# Designing a minibinder against a Nitrososphaerota histidine kinase

The target is a histidine kinase from Nitrososphaerota, possibly a single domain of it.

Target sequence: MTTAIVIDDVDTVDVFCEYLDLKNIQVLGRGHNGKSAVELYEKYRPDVVFLDLMMPEYDGFYGLENIRKVNPDSKVVIITADLRDDTAKRLSDLKPNRVFIKPYDIDKITQLLEKI

Starting binder: SEEVEVELKSDVARVVLKRRRGGKVIVIIEADEGENAEDYEAIVIDLDLGKELSKSEVRRFVPFGSPKYIPLLIRSSSKRLHVILRRKPQ

Predicted starting complex, target first:
Amino acid sequence: MTTAIVIDDVDTVDVFCEYLDLKNIQVLGRGHNGKSAVELYEKYRPDVVFLDLMMPEYDGFYGLENIRKVNPDSKVVIITADLRDDTAKRLSDLKPNRVFIKPYDIDKITQLLEKI
Amino acid sequence: SEEVEVELKSDVARVVLKRRRGGKVIVIIEADEGENAEDYEAIVIDLDLGKELSKSEVRRFVPFGSPKYIPLLIRSSSKRLHVILRRKPQ
Repeated sequence: MTTAIVIDDVDTVDVFCEYLDLKNIQVLGRGHNGKSAVELYEKYRPDVVFLDLMMPEYDGFYGLENIRKVNPDSKVVIITADLRDDTAKRLSDLKPNRVFIKPYDIDKITQLLEKI
Repeated sequence: SEEVEVELKSDVARVVLKRRRGGKVIVIIEADEGENAEDYEAIVIDLDLGKELSKSEVRRFVPFGSPKYIPLLIRSSSKRLHVILRRKPQ
């Protein structure tokens, strides 16, 4: 069973995790900022991280960068509504495994997990 | 966790998941083949209170589920909810 952590605002996490449950993906932890993302990654070493960019205090860039320091081979999927130009530049340097711009087709998640 | 009954009166979709998380109910509705979930808006009736829930009490998660699913987060302590799908105006 594929394992994951999910890092976003509380309501988004609640709904997204029910979708992952429908797709038989085991959620090991839920977080709401980039710092908790790193802590959960260190604790659980999940197969995949679902990470939002726009979070208060510790954002998704912080989370992605520091998770990659923990494990350079970590699999991090960014899900964001942030379309700013500097976001694209920062992501090109950090090289997440996939970026989904909200809104997106949730069935693409299943397809992605089969390939990464 | 507490059970919740979710009734959907629709000939274009069906409920595929309902789950209570305390004061929140998560409902995932799947559009029938040939339908586009984006054509519909959801109205939620709290059957225990006998009222239609406001937009602040029902959140649709447009970021995912489209065009196949209508994922709802409903802020309600009710044990009985009724969902109505209405075709969006153009």

All structures and binding effects here are computed, and none has been tested by experiment.

## The binder's aromatic residues and their neighbours

The first step is Phe64Leu, in a binder loop where the phenylalanine rests against target Val15, Phe16, Tyr104 and Ile106. The result is a predicted loss, so the starting design remains the current lead. Of those partners, leucine keeps only Tyr104. It is probably too small to span this hydrophobic patch.

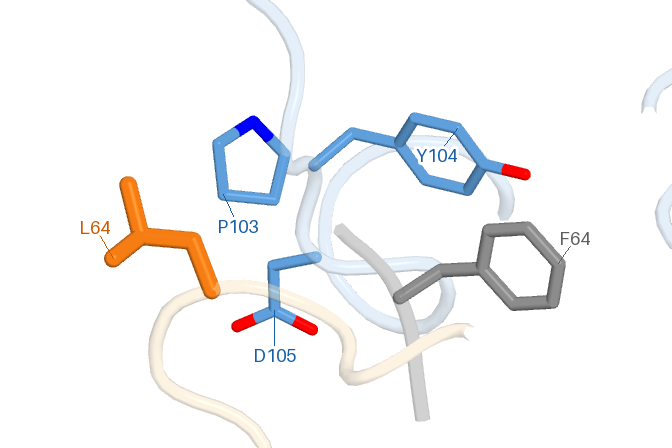
Phe64Leu beside target Pro103, Tyr104 and Asp105, with the old side chain gray, the new one orange and target residues blue. The close-ups each come from a single predicted structure, whose polar contacts are dashed; only those that persist from model to model count as bonds in the text.

Tyr69Phe removes the hydroxyl from a binder ring on strand 7 that touches target Tyr19 and Ile106. A predicted loss follows, and tyrosine stays. The new ring holds target Ile106 but leaves Tyr19, while binder Phe64 picks up target Thr12. The hydroxyl may help to position the ring.

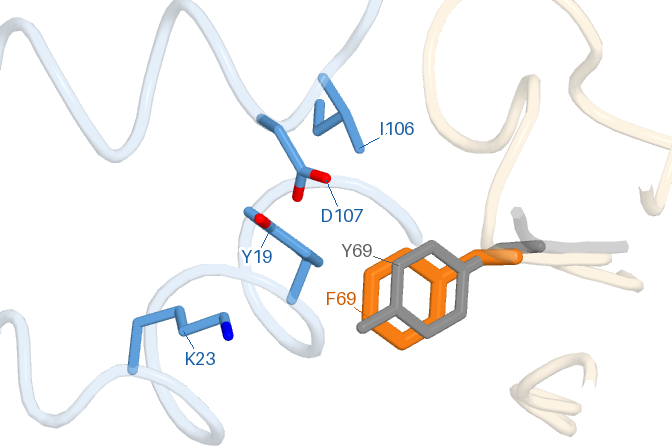
Tyr69Phe among target Tyr19, Lys23, Ile106 and Asp107.

The next step pairs Val16Ala with Val62Leu, at binder valines that only graze target Leu22 and Pro103, respectively. Predicted binding is essentially unchanged, and neither substitution is kept. The new side chains make the same glancing contacts, which suggests that these positions contribute little.

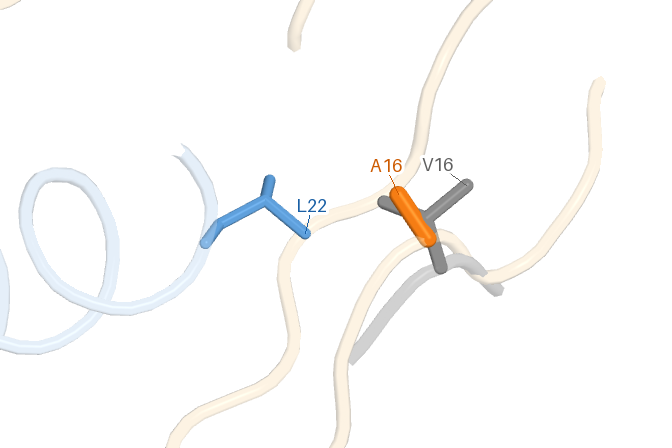
Val16Ala near target Leu22.

Phe61Trp and Phe64Trp enlarge both of the binder's loop phenylalanines. The first covers target Asp11, Thr12 and Val15, and the second covers the patch around target Phe16 and Ile106. The pair is rejected with a large predicted loss. Binder Trp61 lies on target Thr12, Val15 and Phe16, but Trp64 merely brushes target Pro103 and Tyr104. Binder Arg21 also trades its salt bridge with target Asp14 for one with Glu18. The bulkier rings may not fit together, though neither can be blamed alone.

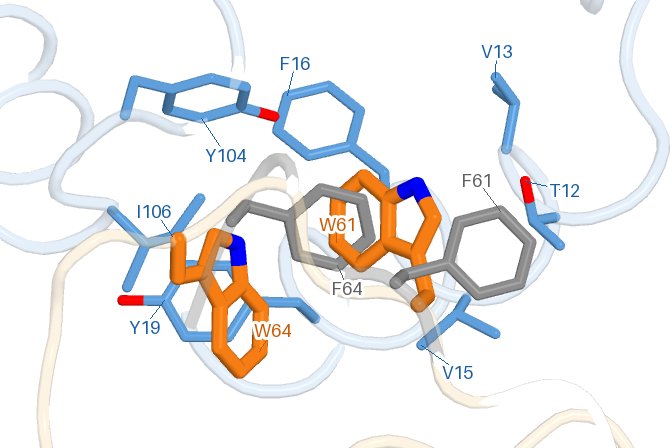
Phe61Trp and Phe64Trp facing target Thr12, Val15, Phe16, Tyr104 and Ile106.

## Along the target's acidic helix and nearby loop

Lys24Ile replaces a lysine on binder strand 3 that forms salt bridges with target Asp11 and Asp14. The model predicts a loss, so lysine is retained. Isoleucine touches target Asp14 but cannot pair with either carboxylate, which is the likely cost.

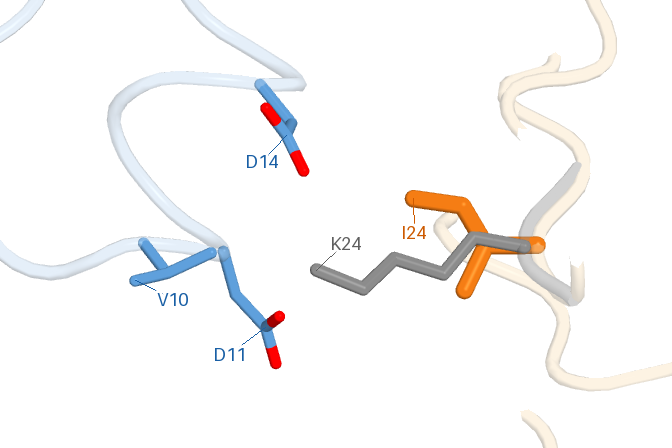
Lys24Ile beside target Val10, Asp11 and Asp14.

With Phe61Leu, the binder exchanges the ring over target Asp11, Thr12 and Val15 for an aliphatic side chain. This brings a predicted loss and is discarded. Leucine reaches only target Val15, so a broad, flat ring seems to cover this stretch of helix better.

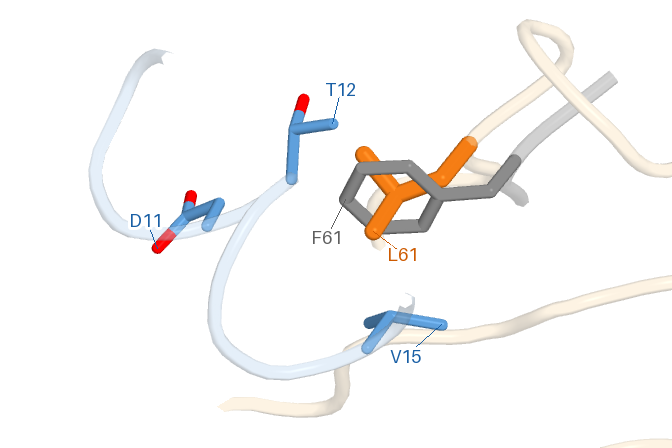
Phe61Leu over target Asp11, Thr12 and Val15.

Ile28Ala and Pro63Arg come together. Binder Ile28, on strand 3, sits against target Glu18 and Tyr19, while the loop residue Pro63 shares a backbone hydrogen bond with target Tyr104. The outcome is a predicted loss, and the current lead stands. Alanine keeps only target Tyr19. Arginine forms a salt bridge with target Asp8 and touches Lys102 and Tyr104, but the backbone bond is gone. The thinner packing or the missing bond could each outweigh the new charge pair.

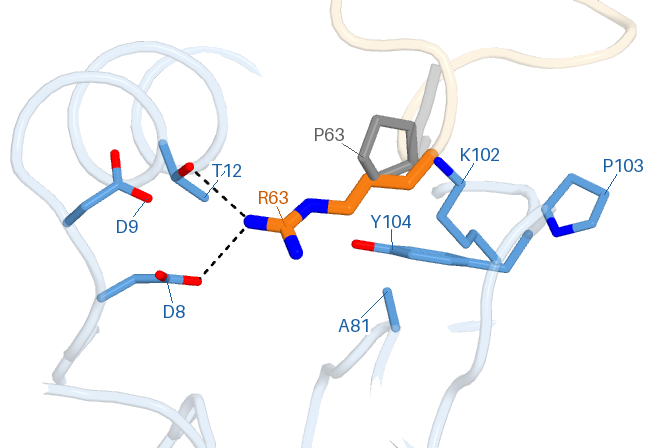
Pro63Arg near target Asp8, Lys102, Pro103 and Tyr104.

Pro71Glu puts an acid on binder strand 7, where proline makes only faint contact with target Val15. The predicted loss is large, and proline stays. The binder can no longer be placed reliably on the target, so there are no new contacts to read. A carboxylate may be costly beside a hydrophobic residue on an already acidic helix.

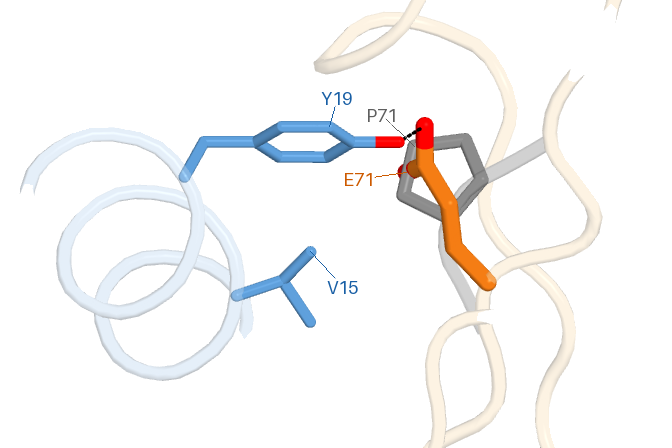
Pro71Glu with target Val15 and Tyr19.

Lys24His returns to the binder lysine that bridges target Asp11 and Asp14. This substitution is dropped after a large predicted loss. Histidine finds no stable partner, binder Ile26 and Leu73 lose target Val15, and binder Arg75 loses its salt bridge with target Asp11. Histidine is shorter than lysine and mostly neutral, so both replacements at this position point to a need for positive charge with reach.

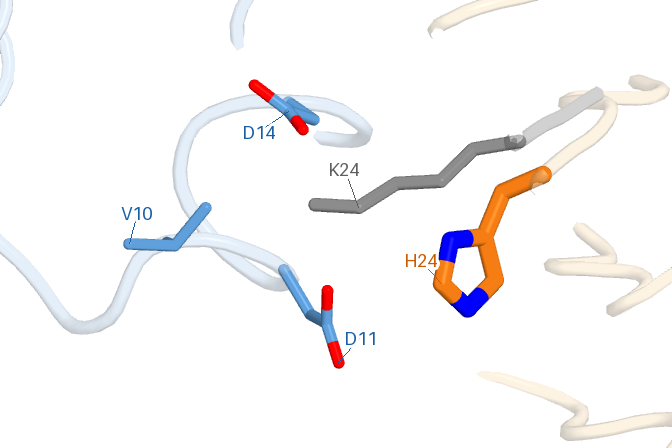
Lys24His beside target Val10, Asp11 and Asp14.

Lys68Thr changes a binder loop residue that just brushes target Asp107. A large loss is predicted, and the current lead is unchanged. No dependable bound arrangement emerges, which so faint a contact does not explain. Longer-range attraction or loop shape might be involved.

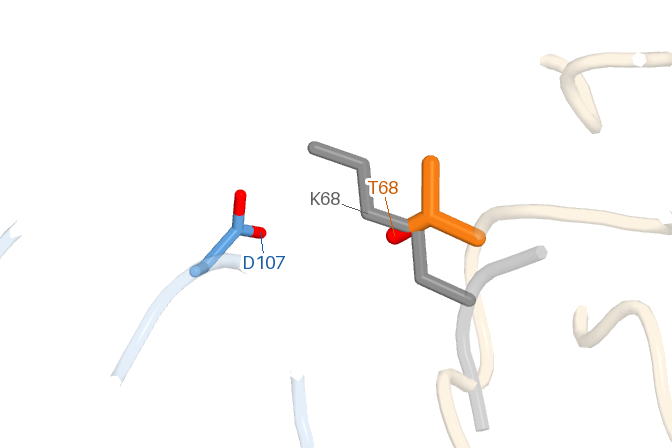
Lys68Thr with target Asp107.

Ile26Met alters a residue on binder strand 3 that nestles against target Asp14, Val15 and Glu18. It produces a large predicted loss and is not adopted. The binder's placement becomes uncertain. Beta-branched isoleucine suits a strand and presents a compact shape, which flexible methionine may fail to reproduce.

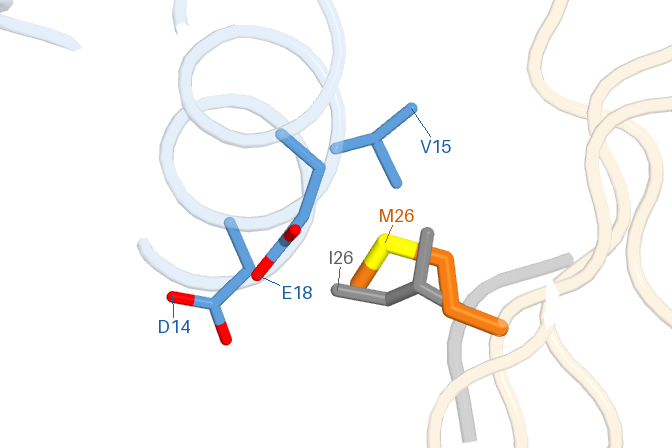
Ile26Met with target Asp14, Val15 and Glu18.

Leu73His and Arg75His both lie on binder strand 7, where the leucine touches target Asp11 and Val15 and the arginine pairs with that same aspartate. Together they give a large predicted loss, so both original residues remain. The model settles on no trustworthy complex. Giving up a hydrophobic contact and a salt bridge is a plausible cause, but their shares cannot be separated.

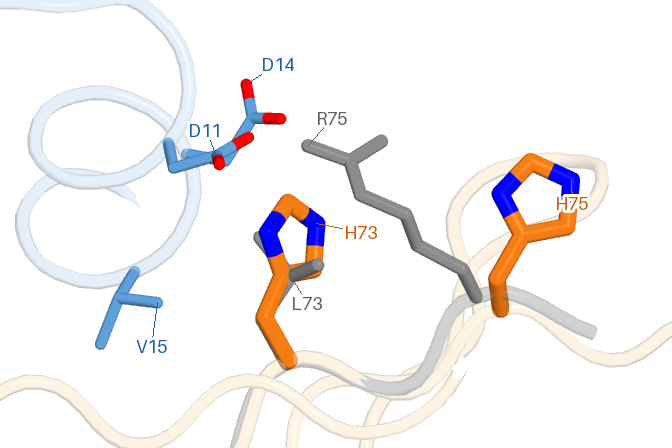
Leu73His and Arg75His with target Asp11, Asp14 and Val15.

## Binder strand 2

Leu17Arg replaces a binder leucine that leans on target Glu18. This is a predicted gain, and the variant becomes the current lead. Arginine lies against target Glu18 and Asp21 and forms salt bridges with both. Its long stem probably preserves the packing, while its charged tip complements acids that leucine cannot.

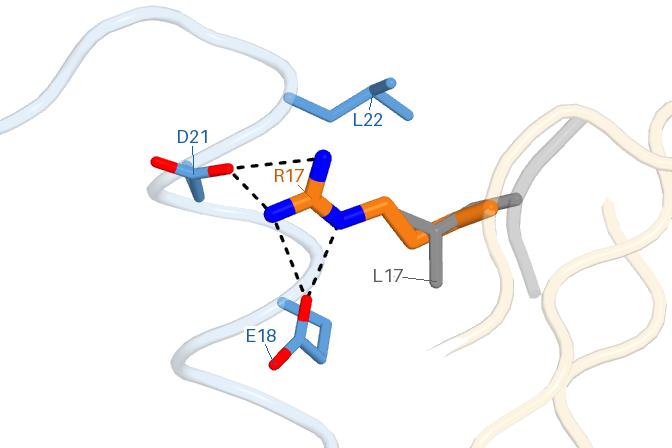
Leu17Arg facing target Glu18, Asp21 and Leu22.

The following step combines Arg21His with Phe61Tyr. Binder Arg21 pairs with target Asp14 but sits near the like charge of target Arg30, and binder Phe61 covers target Asp11, Thr12 and Val15. The prediction is about level with the current lead, and neither substitution is carried forward. Histidine touches target Asp14 and hydrogen-bonds to Glu18, tyrosine keeps target Thr12 and Val15, and binder Pro71 loses contact with target Tyr19. Both changes may be tolerated, or their effects may cancel.

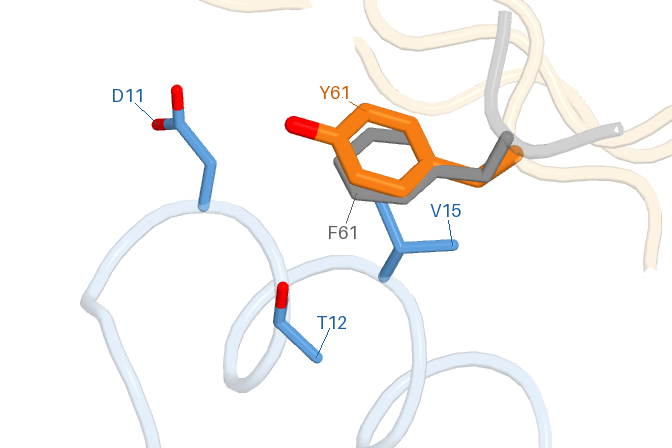
Phe61Tyr over target Asp11, Thr12 and Val15.

## Around target Tyr19 and the binder loop

Pro63Glu and Pro71Phe replace two binder prolines, which in the current lead rest on target Pro103 and Tyr19, respectively. The predicted gain is large, and both substitutions join Arg17 in the current lead. Binder Phe71 spans target Val15, Tyr19 and Ile106, while binder Glu63 touches target Lys102 and makes a backbone hydrogen bond with Tyr104. Binder Phe64 adds packing and a backbone hydrogen bond with target Ile106, and binder Arg17 reaches target Leu22. The new ring probably fills a hydrophobic gap as the two loops pair more closely, but neither substitution is tested alone.

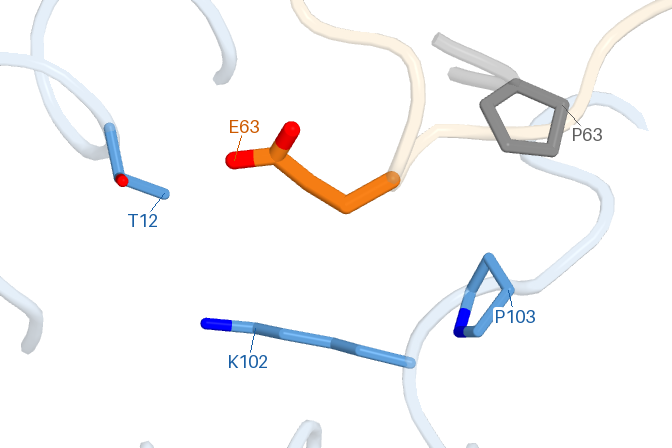
Pro63Glu near target Thr12, Lys102 and Pro103.

Ile28Tyr is paired with Phe61Lys. Binder Ile28 now contacts target Glu18, Tyr19 and Leu22, and binder Phe61 still covers target Asp11, Thr12 and Val15. A large predicted loss leaves the current lead in place. Tyrosine hydrogen-bonds to the target backbone at Val15 and Tyr19 but gives up Leu22, and lysine touches only target Val15. Binder Phe71 also loses target Tyr19, and binder Tyr69 loses a hydrogen bond to target Lys23. Crowding at position 28 and removal of the ring at 61 may both contribute.

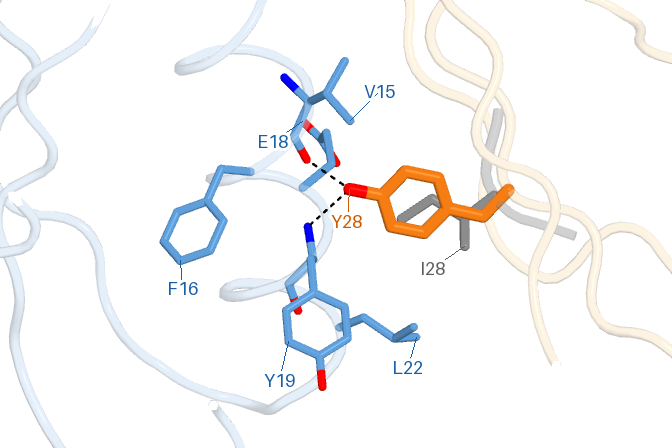
Ile28Tyr among target Val15, Phe16, Glu18, Tyr19 and Leu22.

## The whole interface

The best design carries Leu17Arg, Pro63Glu and Pro71Phe, for a large predicted gain over the start and a confidently modelled interface.

Final binder: SEEVEVELKSDVARVVRKRRRGGKVIVIIEADEGENAEDYEAIVIDLDLGKELSKSEVRRFVEFGSPKYIFLLIRSSSKRLHVILRRKPQ

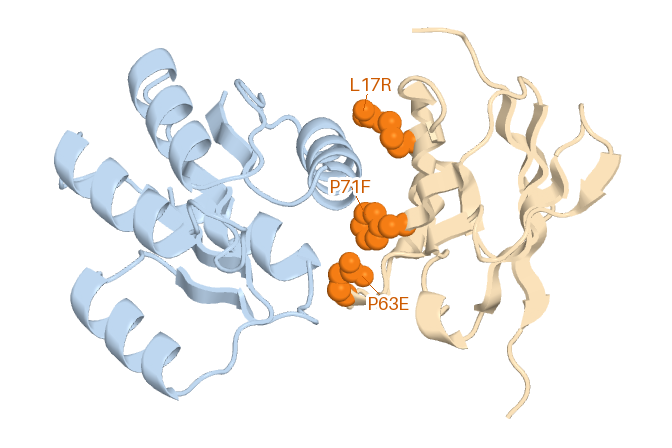
The final complex, with the target pale blue, the binder pale orange and the side chains from Leu17Arg, Pro63Glu and Pro71Phe as orange spheres.

The predictions favor long, positive side chains facing target Asp11, Asp14, Glu18 and Asp21. Binder Arg17 and Lys24 have the most direct support, and Arg19, Arg21 and Arg75 add further salt bridges.

They also favor aromatic cover for the surface around target Val15, Phe16, Tyr19 and Ile106, supplied by binder Phe61, Phe64, Tyr69 and Phe71, with compact Ile26, Ile28 and Leu73 alongside. Binder Glu63, Phe64 and Gly65 fasten the loop through backbone hydrogen bonds to target Tyr104 and Ile106. Binder Glu63 and Phe71 are supported only as a pair.

In the binder, the predictions argue against leucine at 61 or 64, an acid at 71, methionine at 26, removing the hydroxyl at 69, and giving up the lysines at 24 and 68. Tryptophans at 61 and 64, histidines at 73 and 75, and alanine or tyrosine at 28 also fare poorly, though each is tried only in combination.